# Fitting a minibinder to a DUF3293 protein

An arginine sits just past a run of small and nonpolar side chains on one helix of the target, a DUF3293 domain-containing protein from Nitrosomonas. A 72-residue minibinder meets this helix and the arginines around it. All structures and binding changes here are computed, not measured.

Target: MTSKLPEILVAQYRLADYRVGSGTDAFIMHIDRYSAPMNKLMTAKQVSNAAIITAYNPLGRRQSAQNNREAHVTLQGALDRRAVCLIESTNLDPAGTWPDETGFCVLGVRFETVCALGLRFRQNAIVWIHNDAVPRLHLLR

Starting binder: MSAAEEFREYFEENVQGDMSEEDLEEILLEFLLEFVEENKGASDEEFDEALDEIIDEYRELVREYNEESGDE

Computed backbone of the complex, before any changes:
């Protein structure tokens, strides 16, 4: 499958820090890098998969803070109906090119369901974590 | 026609021999893109129900495809 997204944008997604949670229990993941804390979390929750998904900035275009918050609440509702566990997450651009994007780390939702929700919220990508606890970027376009 | 029946018809029109898992996944994603656009006005419950039907049907169709191809 060949993506229609600009290579520079995809590279930015690959370089992002994917922070799960807040406070002292938060941890950061990176695409294609094993995450021991994610492995521990998936084991504790007895699931074999997780994902990072956001409703912020559809199509990679910045939108108002109010629109982002409304989309975030809507996505939360959709995920709450499906997930074993739902934790707030933050996508961080270490280069400072993009502002922080709030989203969710969702445990125990099927891959195809996460993809469909990403499409519903007009997202370019999701992050998929299989049972090996390695986050992988999955492009939706 | 149900969401599952609509997807099955679409899948059968687009599937070919020698398709990889990634190729089959692309059929689903192309359908889902259209489905999402066509259902912008649906309630969350209606959307979720239709989506679940589509995904369940996809998984069945992939199973059938692999069995017919003698997948190893």
């Amino acid at each position: 499958m060949t993506s229609k997204l600009p290579e520079i944008l995809v590279a930015q997604y690959r370089l992002a820090d994917y922070r799960v949670g807040s406070g002292t229990d938060a941890f950061i993941m990176h695409i294609d890098r094993y995450s021991a804390p994610m492995n521990k979390l998936m084991t504790a929750k007895q699931v074999s998969n997780a994902a990072i998904i956001t409703a912020y900035n559809p199509l990679g275009r910045r939108q108002s803070a109010q629109n982002n918050r409304e989309a975030h609440v809507t996505l939360q509702g959709a995920l709450d109906r499906r997930a074993v566990c739902l934790i707030e997450s933050t996508n961080l651009d270490p280069a400072g090119t993009w502002p922080d994007e709030t989203g969710f780390c969702v445990l125990g939702v099927r891959f195809e369901t996460v993809c469909a929700l990403g499409l519903r919220f007009r997202q370019n990508a999701i992050v998929w974590i299989h049972n090996d606890a390695v986050p992988r970027l999955h492009l939706l376009r | 026609m149900s969401a599952a029946e609509e997807f099955r018809e679409y899948f059968e029109e687009n599937v070919q021999g020698d398709m990889s898992e990634e190729d089959l996944e692309e059929i689903l994603l192309e359908f889902l893109l259209e489905f999402v656009e066509e259902n912008k006005g649906a309630s969350d419950e209606e959307f979720d129900e239709a989506l679940d039907e589509i995904i369940d049907e996809y998984r069945e169709l992939v199973r059938e495809y692999n069995e017919e191809s003698g997948d190893e």

That arginine is target R120. The binder approaches with its second and third helices, and each design is compared with the working design, the best so far.

## 1. L29I

Binder L29, on helix 2, rests against target C115. With isoleucine, the design is a far poorer predicted binder and is dropped. No reliable complex emerges, so contacts cannot explain why this background rejects the change.

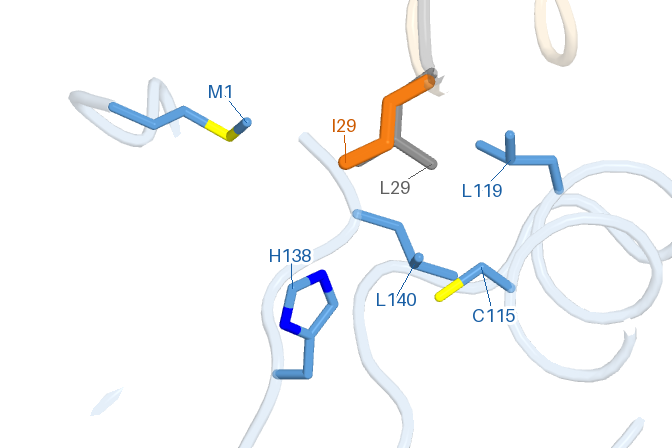
L29I overlaid on the earlier pose, with the old side chain gray, the new one orange, and target residues including C115, L119 and H138 blue. Only one of the repeated predictions is pictured each time, with dashes for its possible hydrogen bonds; the discussion ignores those that don't recur across predictions.

## 2. F47Y

Binder F47, on helix 3, lies against target R120. Tyrosine is predicted to impair binding, so phenylalanine stays. The ring still meets R120, but binder D44 loses its salt bridge to target R81. The added hydroxyl may suit this spot poorly.

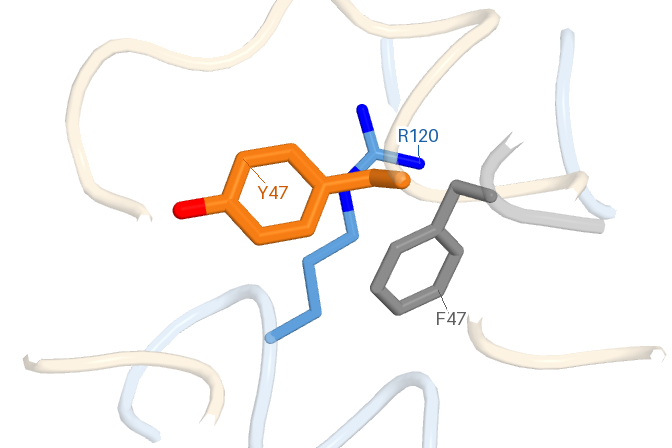
F47Y beside target R120.

## 3. Y58F

Binder Y58, on helix 3, touches target E112. Phenylalanine leaves the prediction about level and is not adopted. Its ring meets target R110 instead, suggesting that the hydroxyl is dispensable.

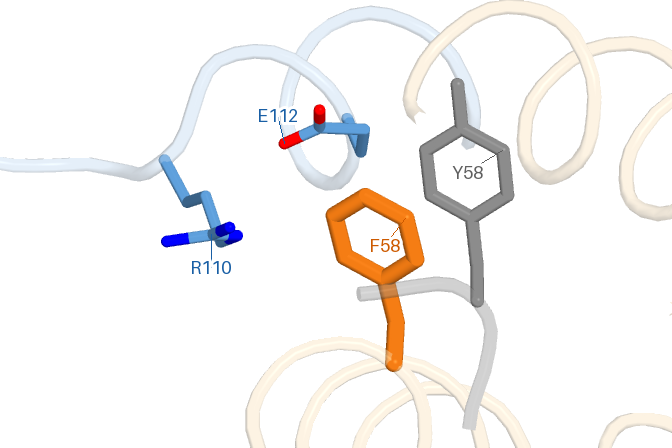
Y58F with target R110 and E112.

## 4. L33R

Binder L33, on helix 2, only grazes target L119. The arginine variant comes out ahead in the prediction and becomes the working design. R33 hydrogen-bonds to the backbone of target L140. Its length and polar tip probably supply an anchor that leucine cannot, although the D44 bridge to target R81 is lost.

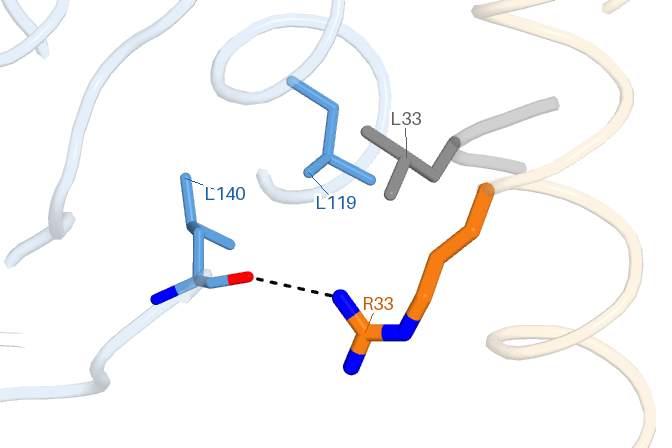
L33R with target L119 and L140.

## 5. R33I, E45Q and F47Y

Binder R33 holds the target L140 backbone, F47 meets target R120, and E45 on helix 3 has no lasting partner. Together, the substitutions are predicted to impair binding severely and are discarded. No dependable pose forms. Isoleucine cannot make arginine's hydrogen bond, and F47Y has already fared badly, but the blame cannot be apportioned.

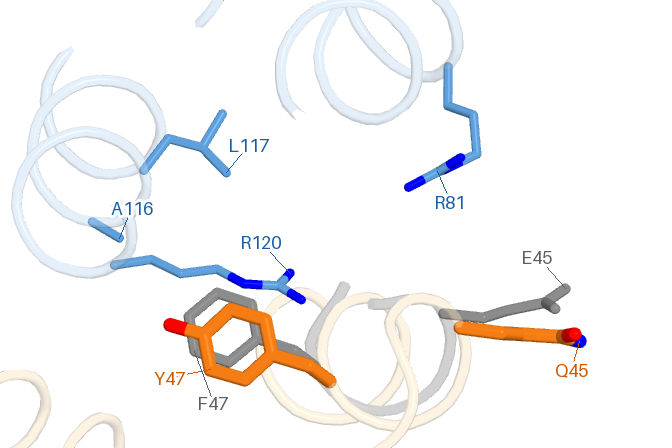
F47Y and E45Q with target R81, A116, L117 and R120.

## 6. L28Y, A42L and E45D

Binder L28, on helix 2, leans on target E112, while the backbone of loop residue A42 hydrogen-bonds to target R120. E45 makes no consistent contact. This design is a poorer predicted binder and is set aside. Y28 adds a hydrogen bond to the E112 backbone, D45 stays unengaged, and L42 merely brushes R120. The lost loop bond may outweigh the new one.

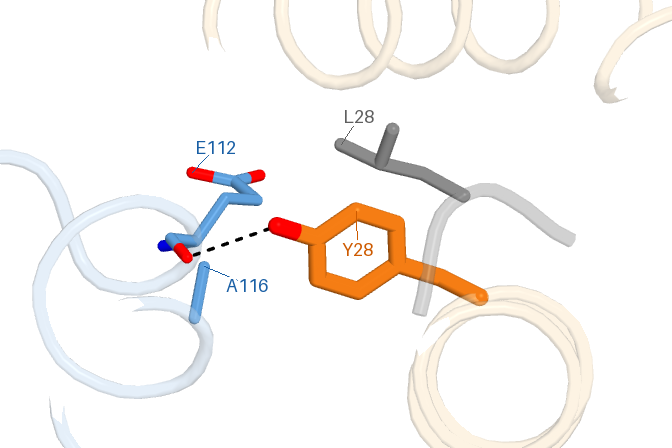
L28Y with target E112 and A116.

## 7. A42E

Binder A42, with its backbone bond to target R120, now changes alone. Glutamate comes out behind in the prediction, so alanine remains. Despite its opposite charge, E42 scarcely reaches R120. Both larger replacements lose the bond, hinting that this loop prefers a small residue.

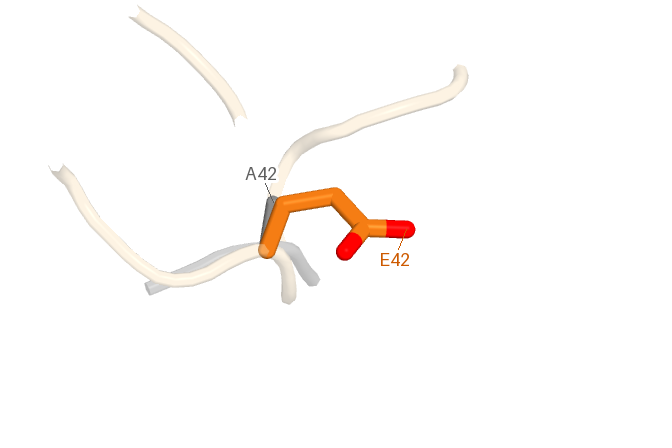
A42E, with no target residue near enough to draw.

## 8. E45K, D52E and Y58W

On binder helix 3, E45 has no regular partner, D52 pairs with target R82, and Y58 lightly touches target E112. Predicted binding is essentially unchanged, and the working design stands. K45 remains unengaged, E52 preserves the salt bridge, and W58 settles against E112. These positions appear tolerant, unless their effects cancel.

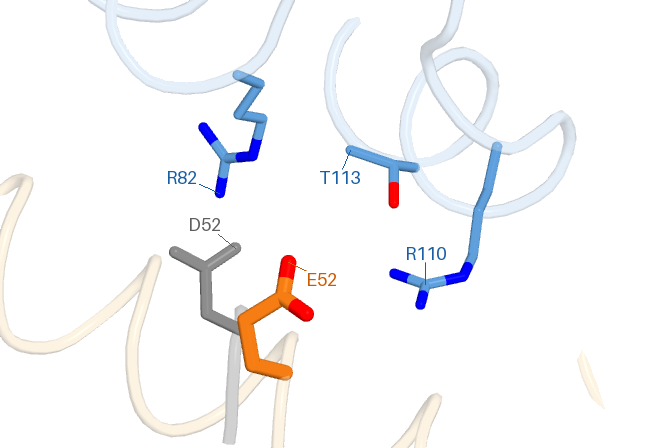
D52E with target R82, R110 and T113.

## 9. E30D, F47W and D52Y

Binder E30, on helix 2, has no stable contact, F47 meets target R120, and D52 bridges to target R82. The combination is predicted to improve binding and is carried forward. W47 spreads across target A116, L117 and R120, while D30 and Y52 hold no partner and A42 loses its backbone bond. Tryptophan's broader ring plausibly buries more nonpolar surface, though it is not tested alone.

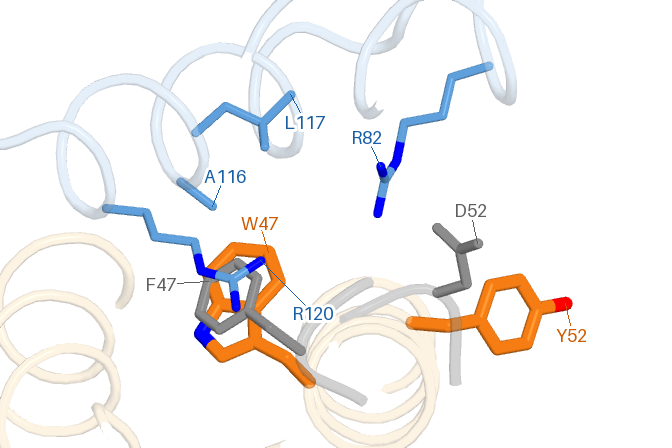
F47W and D52Y with target R82, A116, L117 and R120.

## 10. Y52D

Binder Y52 makes no lasting target contact. Restoring aspartate makes little difference to the prediction, so tyrosine stays. The bridge to target R82 returns, but W47 slips off target A116 and L117. Position 52 therefore seems an unlikely source of the previous gain.

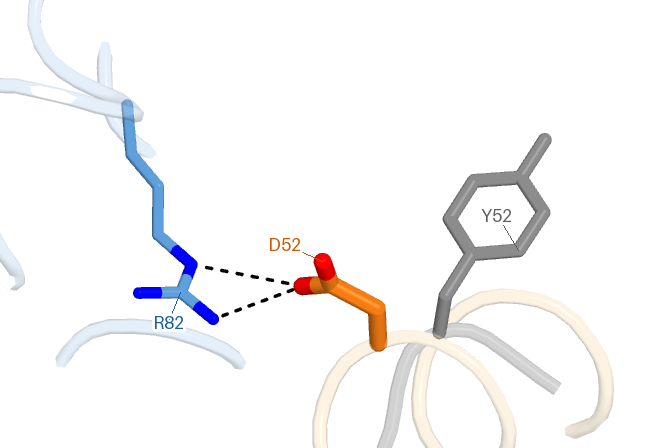
Y52D beside target R82.

## 11. E25K, L51G and I55V

Binder E25, on helix 2, touches target F111. On helix 3, L51 covers target A116 and I55 meets target E112 and T113. The variant falls far behind in the prediction and is rejected. It finds no credible pose. Glycine and valine remove nonpolar bulk, and lysine adds positive charge near an arginine-rich site; any of these could contribute.

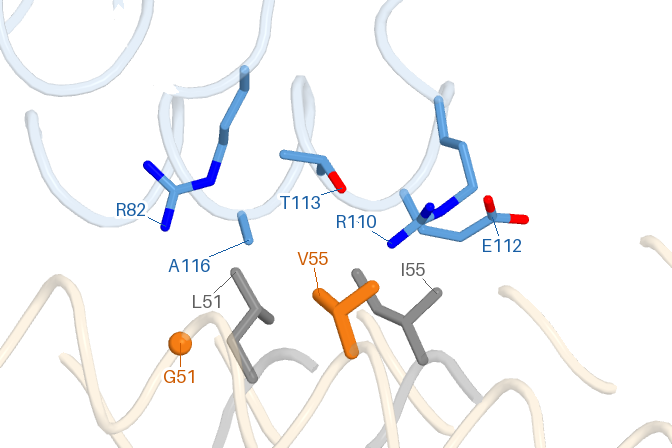
I55V and L51G with target residues including E112, T113 and A116.

## 12. Y10F, N39Y and Y52D

Binder Y10 on helix 1, N39 on helix 2 and Y52 all lack steady target contacts. The result is a better predicted binder and the new working design. D52 regains target R82, while F10 and Y39 remain unengaged. Since Y52D alone was neutral, the other substitutions may help, perhaps through the binder's own fold. The contacts do not settle it.

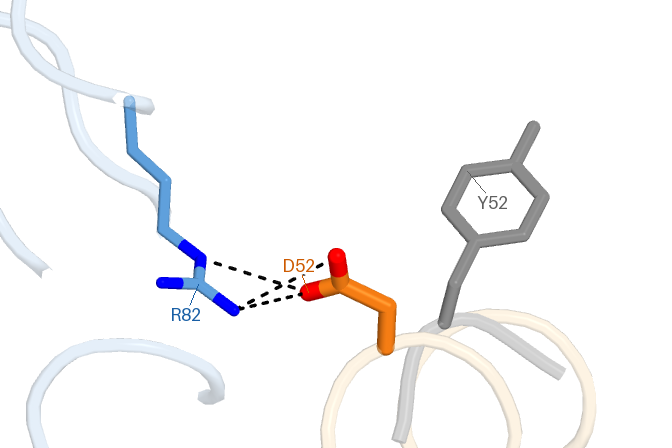
Y52D and target R82.

## 13. L29I

Binder L29 now only skims target C115, L119 and H138. Isoleucine is predicted to improve binding and is kept. I29 sits against C115, and binder L51 gains target T113. The same substitution fared very badly in design 1, so the intervening changes have presumably altered which shape fits here.

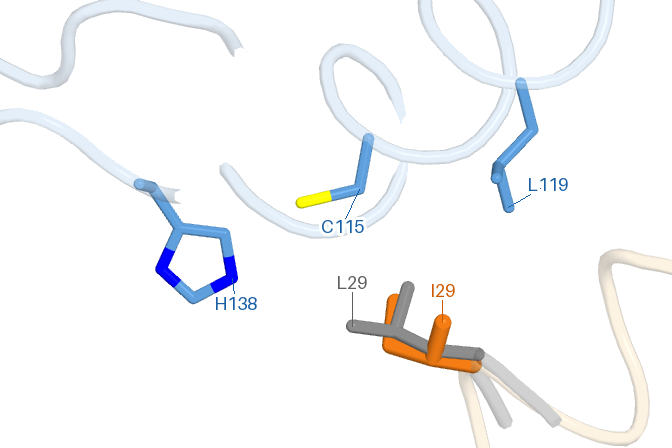
L29I with target C115, L119 and H138.

## 14. L51Y

Binder L51 nestles against target T113 and A116. Tyrosine gives a much poorer predicted binder, and leucine is retained. The binder shifts to a different pose, with Y51 touching target R120 and hydrogen-bonding to the A116 backbone. The ring is probably too bulky for the original fit.

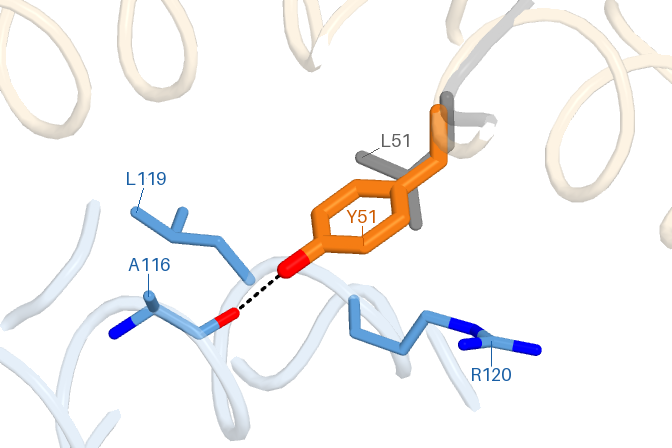
L51Y with target A116, L119 and R120, the old binder overlaid on the new pose.

## 15. E26D, L32R and D48Y

On binder helix 2, E26 touches target M1 and L32 covers target A116. On helix 3, D48 bridges to target R81 and R82. This set is predicted to weaken binding greatly and is abandoned. No trustworthy pose remains. Placing charge on a nonpolar patch and removing an acid from the arginines are both plausible causes.

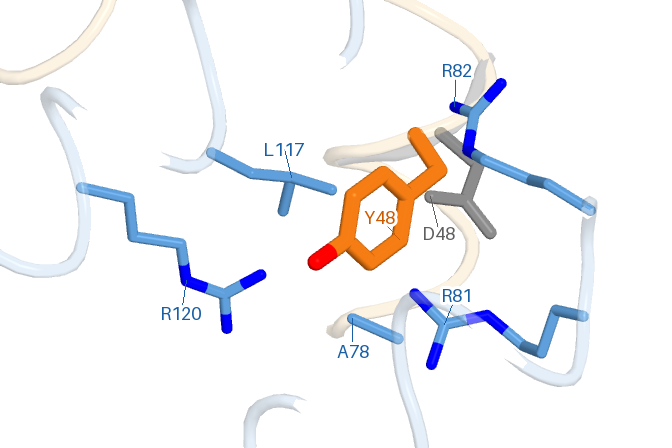
D48Y overlaid on the earlier pose, with target residues including R81, R82 and R120.

## 16. E26G

Binder E26 rests against target M1. Glycine comes out behind in the prediction and is not kept. The M1 contact disappears, and binder I29 and R33 lose their packing against target C115 and L119, respectively. Design 4 lost the M1 contact yet advanced, so glycine's tendency to loosen a helix may matter more.

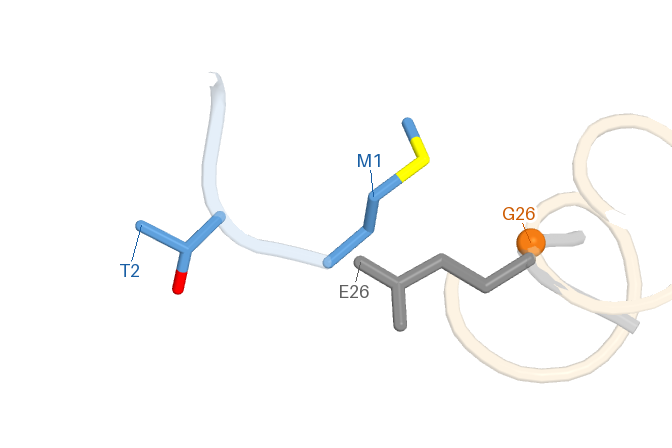
E26G with target M1 and T2.

## What the target wants

The best is design 13, a far better predicted binder than the start, with a confidently modelled interface. It carries Y10F, L29I, E30D, L33R, N39Y and F47W.

Final binder: MSAAEEFREFFEENVQGDMSEEDLEEILIDFLREFVEEYKGASDEEWDEALDEIIDEYRELVREYNEESGDE

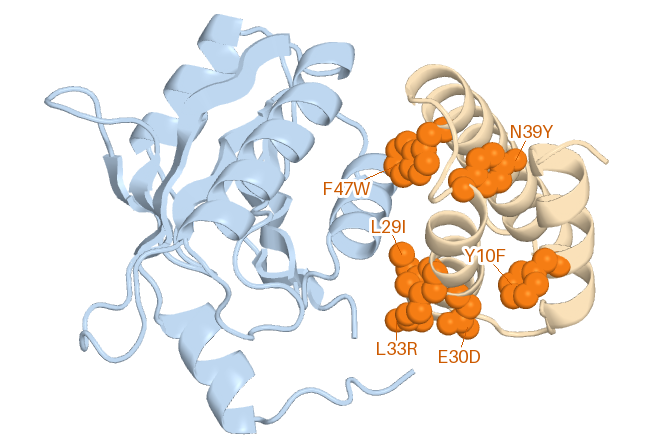
The final complex, with the target pale blue, the binder pale orange, and side chains that differ from the start as orange spheres.

The predictions favor nonpolar side chains along the target helix from E112 to R120. Binder L28, L32, V36, L51 and I55 provide this cover, with W47 spanning target A116, L117 and R120. Isoleucine at binder position 29 suits target C115, but only in the later background.

Around this core, they favor binder R33 reaching the target L140 backbone, E25 hydrogen-bonding to target H138, and acids at binder positions 44, 48, 52 and 56 facing target R81, R82 and R110. Position 52 is negotiable, and position 58 accepts different aromatic rings.

They disfavor tyrosine at binder positions 47 and 51, glycine at 26, and larger residues at 42. Shrinking the core or charging it also looks risky, though that evidence comes only from combined substitutions.